User: What surface does this 77-residue minibinder cover on its target, a ricin B lectin domain-containing protein from Galerina marginata?

Target: MSLAPGIYLIRNRKTGFYIVPNNKTSSGDLVTTIKIGDQVPKEAKLTVSVDRTGVYTIESDSNLSVADSGKTDKNGKRYLEWQEGDYQWSIKAASTGLWNIKLVNDPKFAADNFTIGRNVILVENGDASETRWEFVSSG

Starting binder: MSEKDREMLEELRENVERFGLKKPSDKALYVYQALYQSKEGFSPKEKKEIIEDFIKDMGMTYEEFIKLAKEAQKALQ

Co-folded model of the target and the binder:
Amino acid sequence: MSLAPGIYLIRNRKTGFYIVPNNKTSSGDLVTTIKIGDQVPKEAKLTVSVDRTGVYTIESDSNLSVADSGKTDKNGKRYLEWQEGDYQWSIKAASTGLWNIKLVNDPKFAADNFTIGRNVILVENGDASETRWEFVSSG
Amino acid sequence: MSEKDREMLEELRENVERFGLKKPSDKALYVYQALYQSKEGFSPKEKKEIIEDFIKDMGMTYEEFIKLAKEAQKALQ
Repeated sequence: MSLAPGIYLIRNRKTGFYIVPNNKTSSGDLVTTIKIGDQVPKEAKLTVSVDRTGVYTIESDSNLSVADSGKTDKNGKRYLEWQEGDYQWSIKAASTGLWNIKLVNDPKFAADNFTIGRNVILVENGDASETRWEFVSSG
Repeated sequence: MSEKDREMLEELRENVERFGLKKPSDKALYVYQALYQSKEGFSPKEKKEIIEDFIKDMGMTYEEFIKLAKEAQKALQ
């Protein structure tokens, strides 16, 4: 089963937190996760697109893409940032209703970093619950 | 407090409403994480001042608020 393109809330299995840009997010800002309570801000609705080769992009409502920064933070964690342009991901079913978000050419998986800092980071183990994401249709 | 600090305080207040965070523990976790994720960074003194202003009408101390945030974060691990 492949993930259909659409508008989603993207929520982490381990934390229950959602990928949400700030309302003033700029290129270079960290991709982080936030708990959503009773109100879903429009910025939490992310556009997931797929091309003919099965490669995905994940974009904010301001057309910034979730991207690998290529950098590490002060704790040695490689992190994601919002970038202009289309950053390509491999999104594959990990189990029923849960997905991995992986670099196309490398076995590195987006994970919620559930320590202080809440950055989305890249890790090499795609089996851990923090690498499992639920895509909740919101459109 | 500085203009930078006031802008952060206003952002925190706006976002707890935008996200519908009503429980003190949910607000505490959000505010604590936001201050540690800031790209510009804030000194310990600035973080304390921002938090004290944020909680001034919540009937709790800075120490109680931080305890809530840390307990909520520990529950995620």

Model: Mostly loops. The target's Ile34, Lys35 and Pro41 meet the binder's first two helices and their connecting loop, while its Phe17 and Phe114 to Arg118 meet the second and fourth helices. All structures and outcomes here are computed, and none is measured.

User: Is Q37N+K70Y a neutral change for binding?

Model: No, it is predicted to be highly beneficial, and becomes the working design. In the second helix, the shorter Asn37 keeps the hydrogen bond to the backbone of target Gly117 but leaves Thr32. Position 70 has no steady contact before or after. Binder Gln33, Lys39 and Gln73 gain hydrogen bonds while the first helix loses contacts. The interface may settle better, but neither edit can be credited alone.

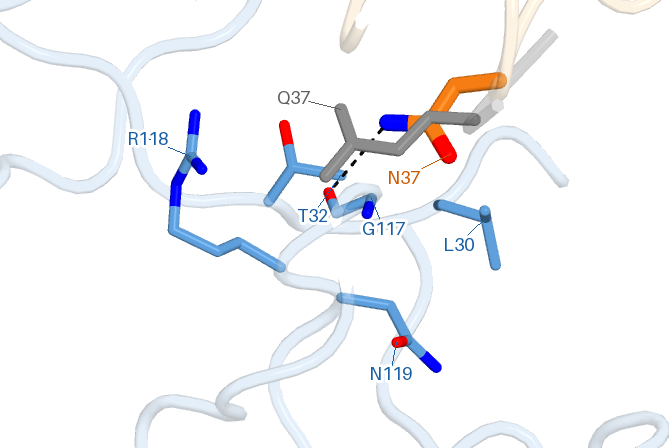
Q37N near target Thr32, Gly117 and Arg118, with the old side chain gray, the new one orange and target residues blue. These views use one predicted model apiece and draw its polar contacts as dashes; only those that persist from model to model count as bonds in the text.

User: Should I expect Y30W+Y36A to boost binding?

Model: No, expect a steep decline, with no reliable placement of the binder. In its second helix, Tyr30 rests on target Ile34, while Tyr36 covers Ile116 and Gly117 and hydrogen-bonds to Lys74. Tryptophan may crowd one site, or alanine leave the other bare.

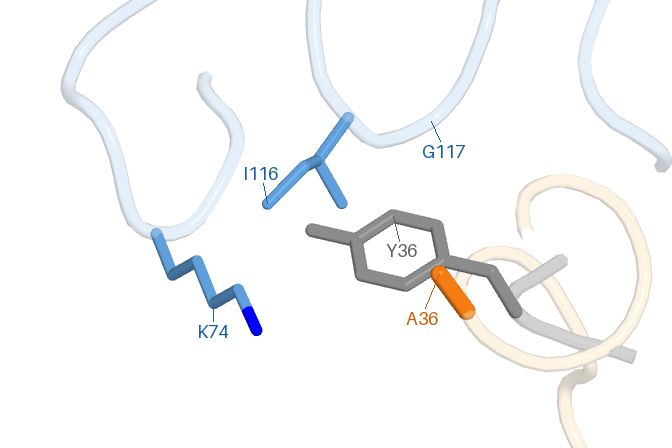
Y36A near target Lys74, Ile116 and Gly117.

User: Is the E11L+E17K variant predicted to be the better binder?

Model: No, it is predicted worse. In the first helix, Leu11 grazes target Asn23 where glutamate had no steady partner, and position 17 brushes Gln39 either way. Elsewhere, hydrogen bonds to target Arg118 and Lys74 disappear, with no obvious link to either edit.

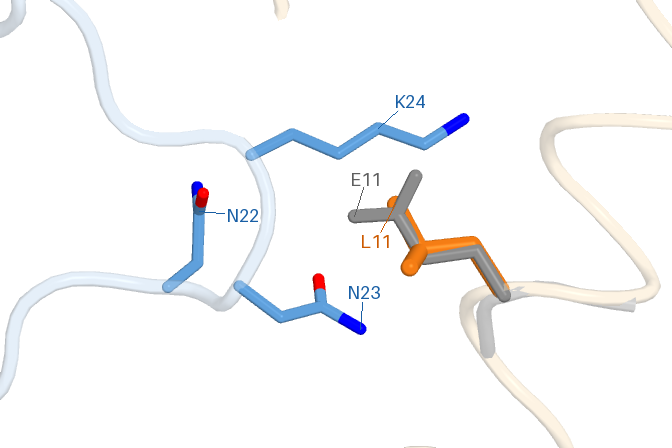
E11L near target Asn22, Asn23 and Lys24.

User: Would Q33M+Q73S+L76K strengthen the grip?

Model: No, the predicted grip is far weaker, with no dependable pose. Binder Gln33 hydrogen-bonds to the target backbone at Thr33 and Gly117, and Gln73 at Phe114 and Thr115, while Leu76 lies against Thr15 and Phe17. Methionine cannot replace those bonds, serine may fall short, and lysine brings charge to a nonpolar contact. Any could be responsible.

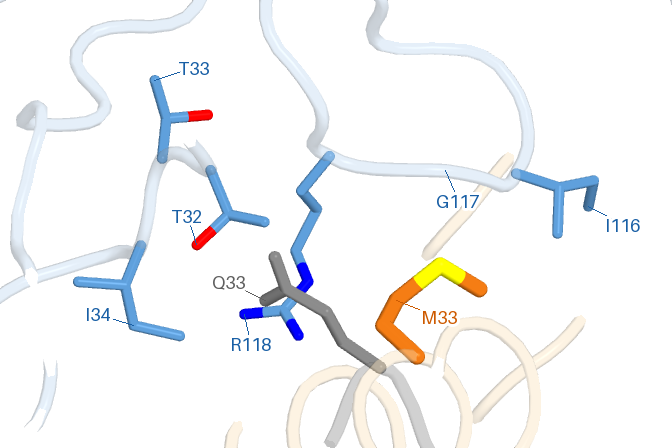
Q33M near target Thr33, Gly117 and Arg118.

User: Rate Q33M+K39R as positive, negative or null for affinity.

Model: Strongly negative, by prediction. Met33 still touches target Gly117 and Arg118 but loses glutamine's hydrogen bonds. In the loop after the second helix, Arg39 keeps the salt bridge to target Asp29 but drops the bond to Ser26. Both polar losses could matter.

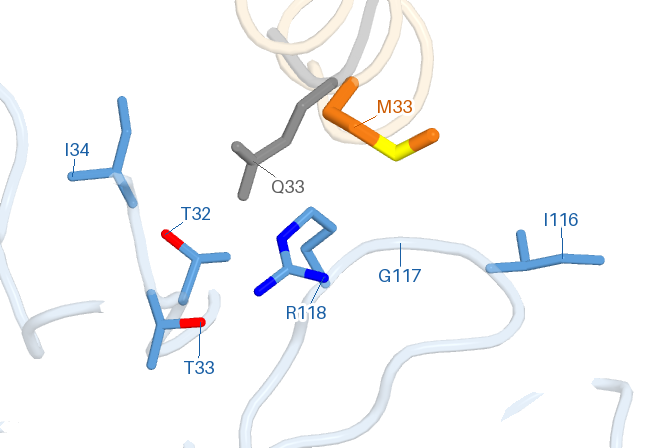
Q33M beside target Thr33, Ile116, Gly117 and Arg118.

User: What would you expect from Q73N?

Model: Stronger binding, probably, so it joins the working design. In the fourth helix, Asn73 still touches target Ile116 and hydrogen-bonds to Arg118 and the Phe114 backbone. Its bond to Thr115 goes, as does binder Gln33's to Arg118. The shorter amide may fit with less strain, though the contacts don't explain the gain.

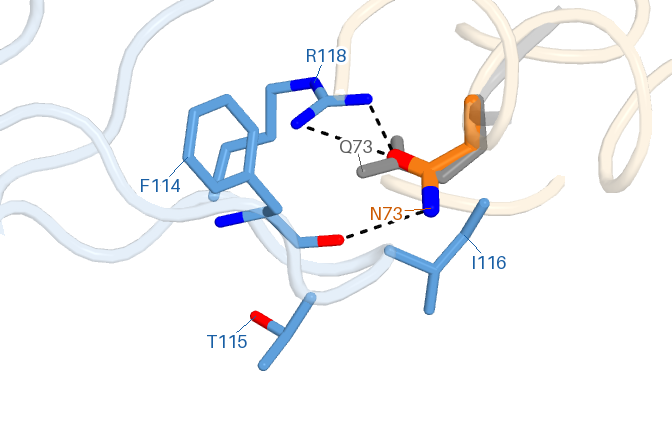
Q73N near target Phe114, Thr115, Ile116 and Arg118.

User: Is Y36E neutral?

Model: No, it is predicted to be detrimental. Glu36 forms a salt bridge with target Lys74 but gives up the ring's contact with Ile116 and Gly117, and binder Gln33 loses its bond to Gly117. Here the charge pair apparently doesn't repay those losses.

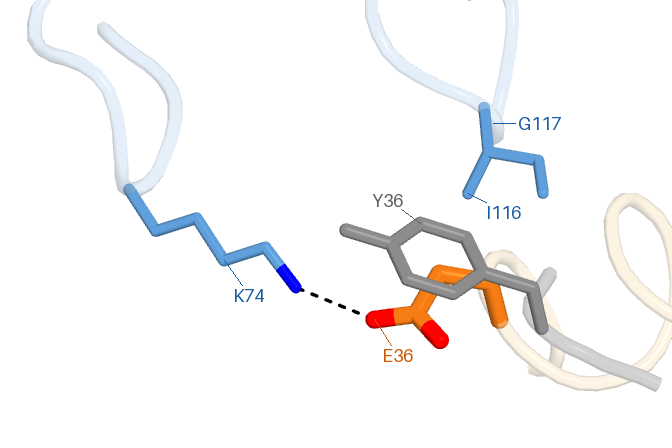
Y36E near target Lys74, Ile116 and Gly117.

User: Should I expect a boost from Y30M?

Model: No, expect a large decline. Met30 still meets target Ile34, but binder Leu21 loses contact with Lys35, and Tyr36 with Gly117. Tyrosine's rigid ring may brace this region better than a flexible chain.

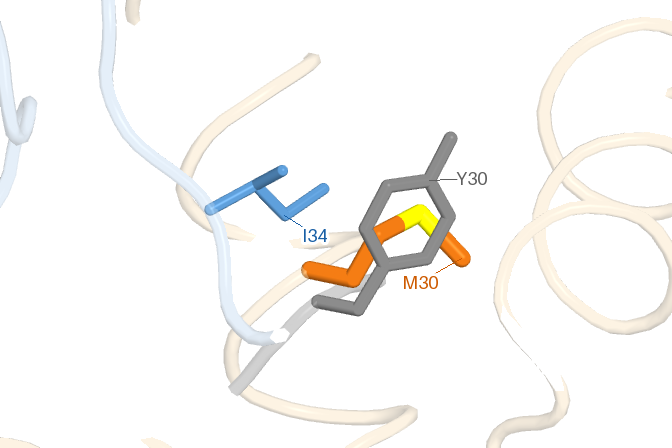
Y30M beside target Ile34.

User: Is F19W the better binder?

Model: No, it is predicted far worse. At the first helix's end, Trp19 keeps phenylalanine's contacts with target Ile34, Pro41 and Gly37, reaches Val20 and Asn22, and hydrogen-bonds to Glu43. But binder Tyr30 leaves Ile34 and Gln33 loses its Gly117 bond, suggesting the larger ring displaces the second helix.

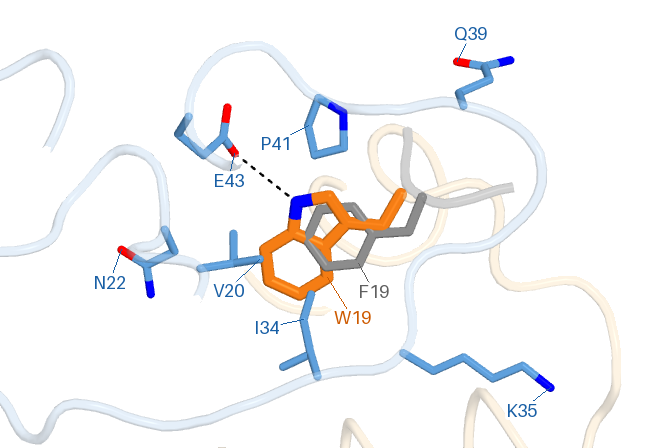
F19W among target Val20, Asn22, Ile34, Pro41 and Glu43.

User: Would K27Q tighten the grip?

Model: No, predicted binding stays roughly level, and Lys27 remains. Although in the second helix, neither side chain steadily touches the target.

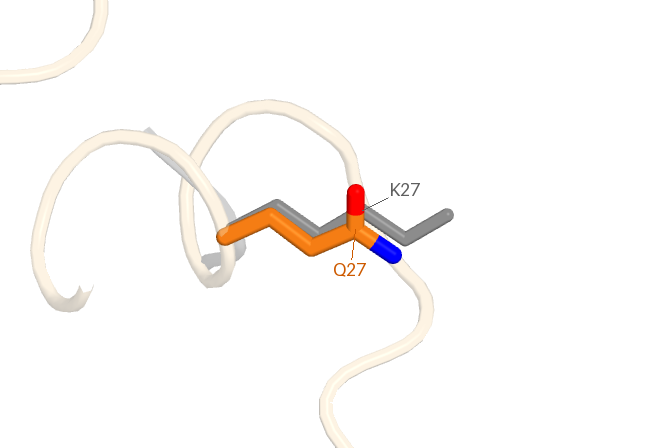
K27Q, with no target residue close enough to draw.

User: How do you rate E17Q+N37D+K39R for affinity?

Model: Very negative, most likely. Position 17 still only skims target Gln39. Asp37 loses the hydrogen bond to the Gly117 backbone, perhaps because it lacks asparagine's donor group. Arg39 trades target Ser26 and Asp29 for Leu30, and binder Asn73 leaves Phe114 and Ile116. The blame can't be divided.

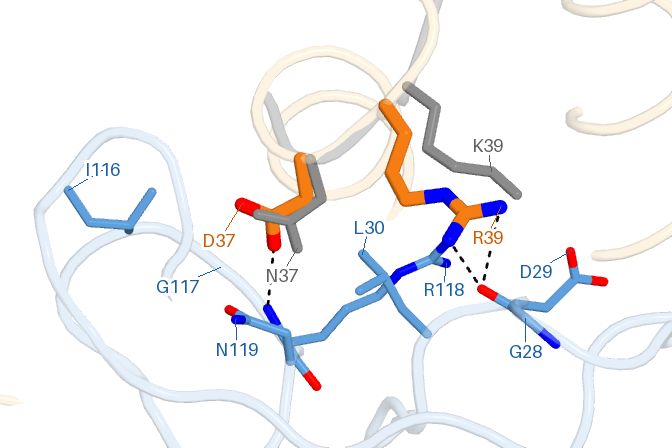
N37D+K39R near target Asp29, Leu30 and Gly117, with the old binder laid onto the new pose.

User: What would you expect from K39Y+L76V?

Model: Weaker binding, likely. Uncharged Tyr39 finds no steady partner, giving up lysine's bonds to target Ser26 and Asp29. The smaller Val76 still touches target Phe17, but binder Gln33 loses its Gly117 bond. The missing salt bridge is a plausible cause, though not an isolated one.

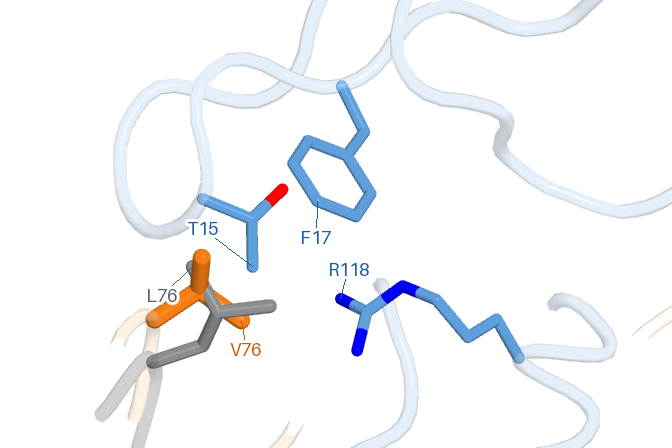
L76V near target Thr15, Phe17 and Arg118.

User: Is Q33L a neutral change?

Model: No, it is predicted to be very detrimental. Leu33 lies against target Gly117 and Arg118, but its side chain cannot hydrogen-bond to the Thr33 and Gly117 backbone. Binder Asn73 also leaves Phe114 and Ile116. This single edit suggests that the site needs glutamine's amide, consistent with both methionine variants.

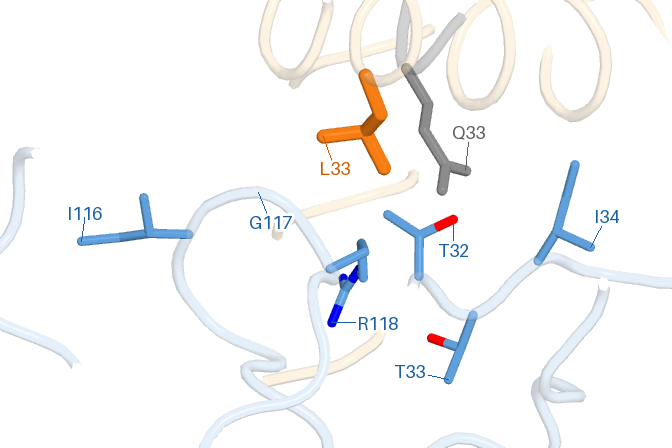
Q33L near target Thr33, Gly117 and Arg118.

User: Should D5N+Y36E boost binding?

Model: No, expect a decline. Position 5, in the first helix, has no steady contact either way. Glu36 now only grazes target Ile116, with no salt bridge to offset the missing ring, and binder Gln33 again loses its Gly117 bond.

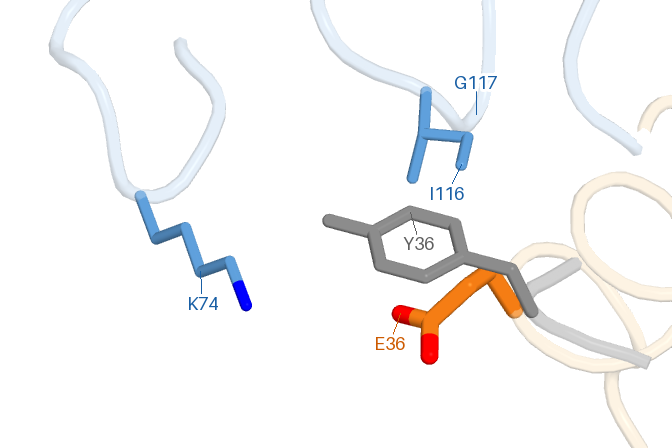
Y36E beside target Lys74, Ile116 and Gly117.

User: Does E11H+L76I make the better binder?

Model: No, it is predicted much worse. His11 settles against target Asn22 and Lys24, where glutamate only brushed Lys24. Ile76 keeps target Phe17 and adds Arg118, yet binder Gln33 loses its Gly117 bond. Either histidine's ring or isoleucine's branching may shift the fit.

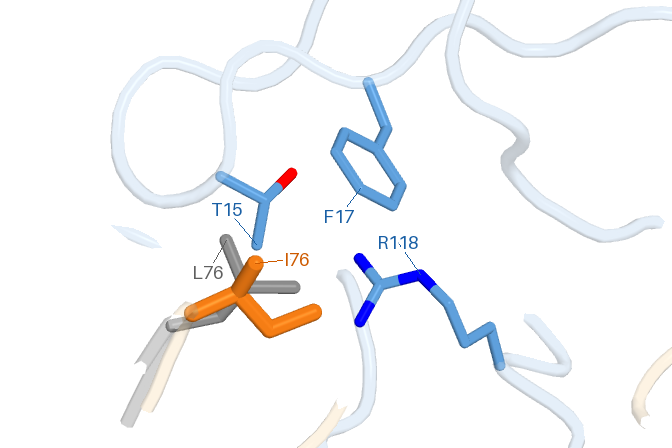
L76I near target Thr15, Phe17 and Arg118.

User: Would E17K+Y32L+Y36E strengthen the grip?

Model: Yes, the predicted grip is stronger, and all three enter the working design. Lys17 still just skims target Gln39, and Leu32 takes over tyrosine's contact with Ile116. Glu36 now bridges to target Lys74 while staying against Ile116 and Gly117, and binder Gln33 keeps its bonds. The smaller Leu32, one helical turn away, may let glutamate settle, but no variant separates its effect from that of Lys17.

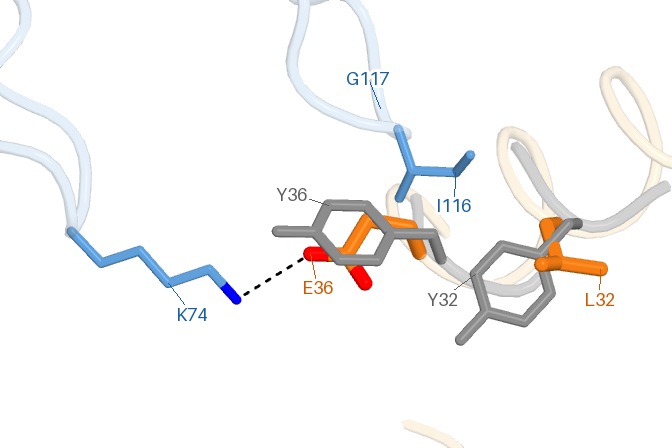
Y32L+Y36E near target Lys74, Ile116 and Gly117.

User: Is F19W+L21N+D26E positive, negative or null?

Model: Sharply negative in the prediction, with no trustworthy pose. Binder Phe19 sits on target Ile34 and Pro41, while Leu21 and Asp26 flank Lys35, the aspartate forming a salt bridge. Tryptophan already fared badly alone, and a polar Asn21 or longer Glu26 could add to the disruption.

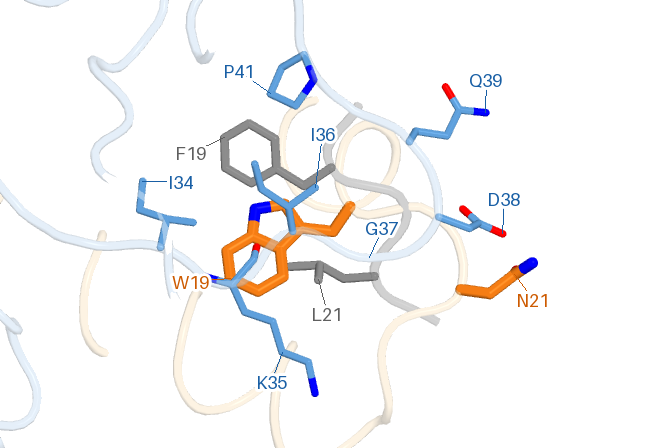
F19W+L21N near target Ile34, Lys35 and Pro41, with the variant laid onto the earlier design's pose.

User: What would you expect from E3K?

Model: Expect roughly unchanged binding, so Glu3 stays. This charge reversal comes early in the first helix, where neither side chain has a steady target partner.

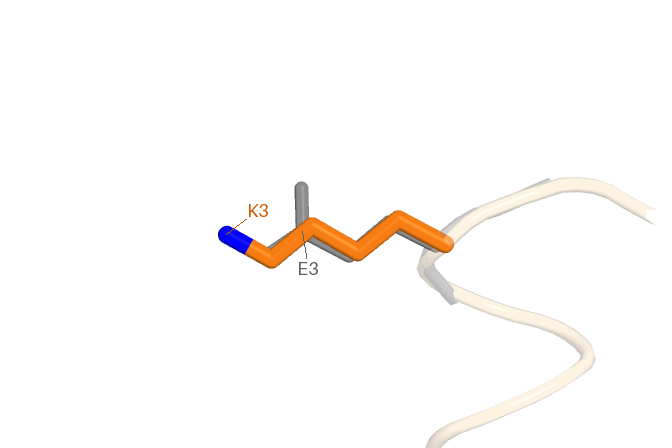
E3K, with no target residue near enough to show.

User: Is D5N by itself neutral?

Model: Yes, it is predicted neutral and isn't kept. Neither side chain engages the target, which fits Y36E having caused their earlier joint decline.

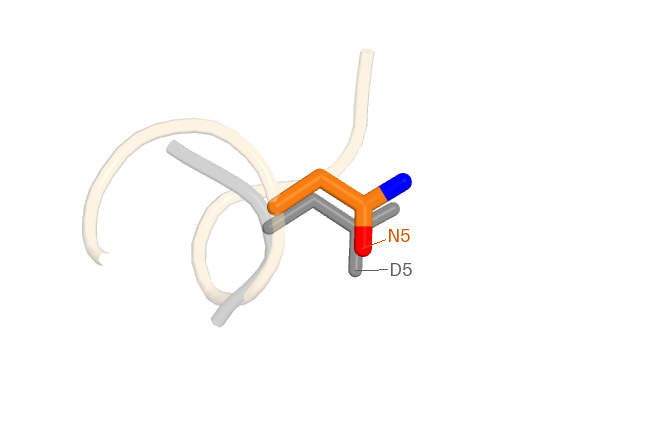
D5N, with no target residue within drawing range.

User: Which design is best overall?

Model: The one carrying E17K+Y32L+Y36E+Q37N+K70Y+Q73N. It is predicted to bind far better than the start, with a confidently modelled interface.

Final binder: MSEKDREMLEELRENVKRFGLKKPSDKALYVLQALENSKEGFSPKEKKEIIEDFIKDMGMTYEEFIKLAYEANKALQ

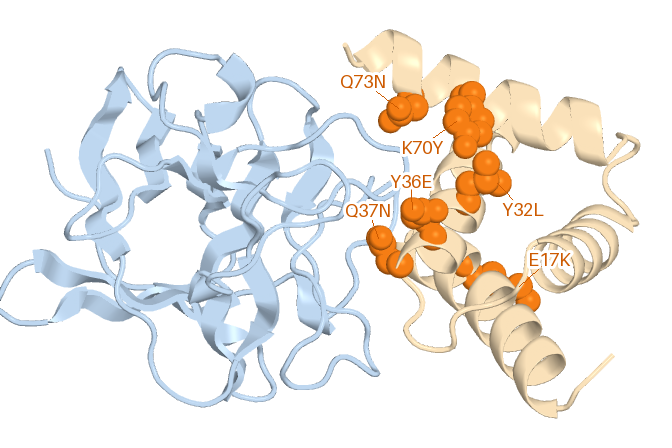
The final complex, with the target pale blue, the binder pale orange and side chains that differ from the start as orange spheres.

User: What does this target want from a binder?

Model: The predictions favor amides that hydrogen-bond to its exposed loop backbone: binder Gln33 for Thr33 and Gly117, Asn37 for Gly117, and Asn73 for Phe114. Around target Ile34 they favor binder Phe19 and Tyr30, with Leu76 on target Phe17 and Leu32 on Ile116. Binder Lys39 pairs with target Asp29, and Asp26 with Lys35, though neither was changed alone. Glu36 pairs with target Lys74, but is favored only alongside Leu32 and Lys17.

They argue against a nonpolar side chain at binder position 33, tryptophan at 19 and methionine at 30, while edits at 3, 5 and 27 make little difference. Above all, they disfavor adding contacts at the cost of Gln33's bond to target Gly117, which is lost in many of the variants predicted to be weaker.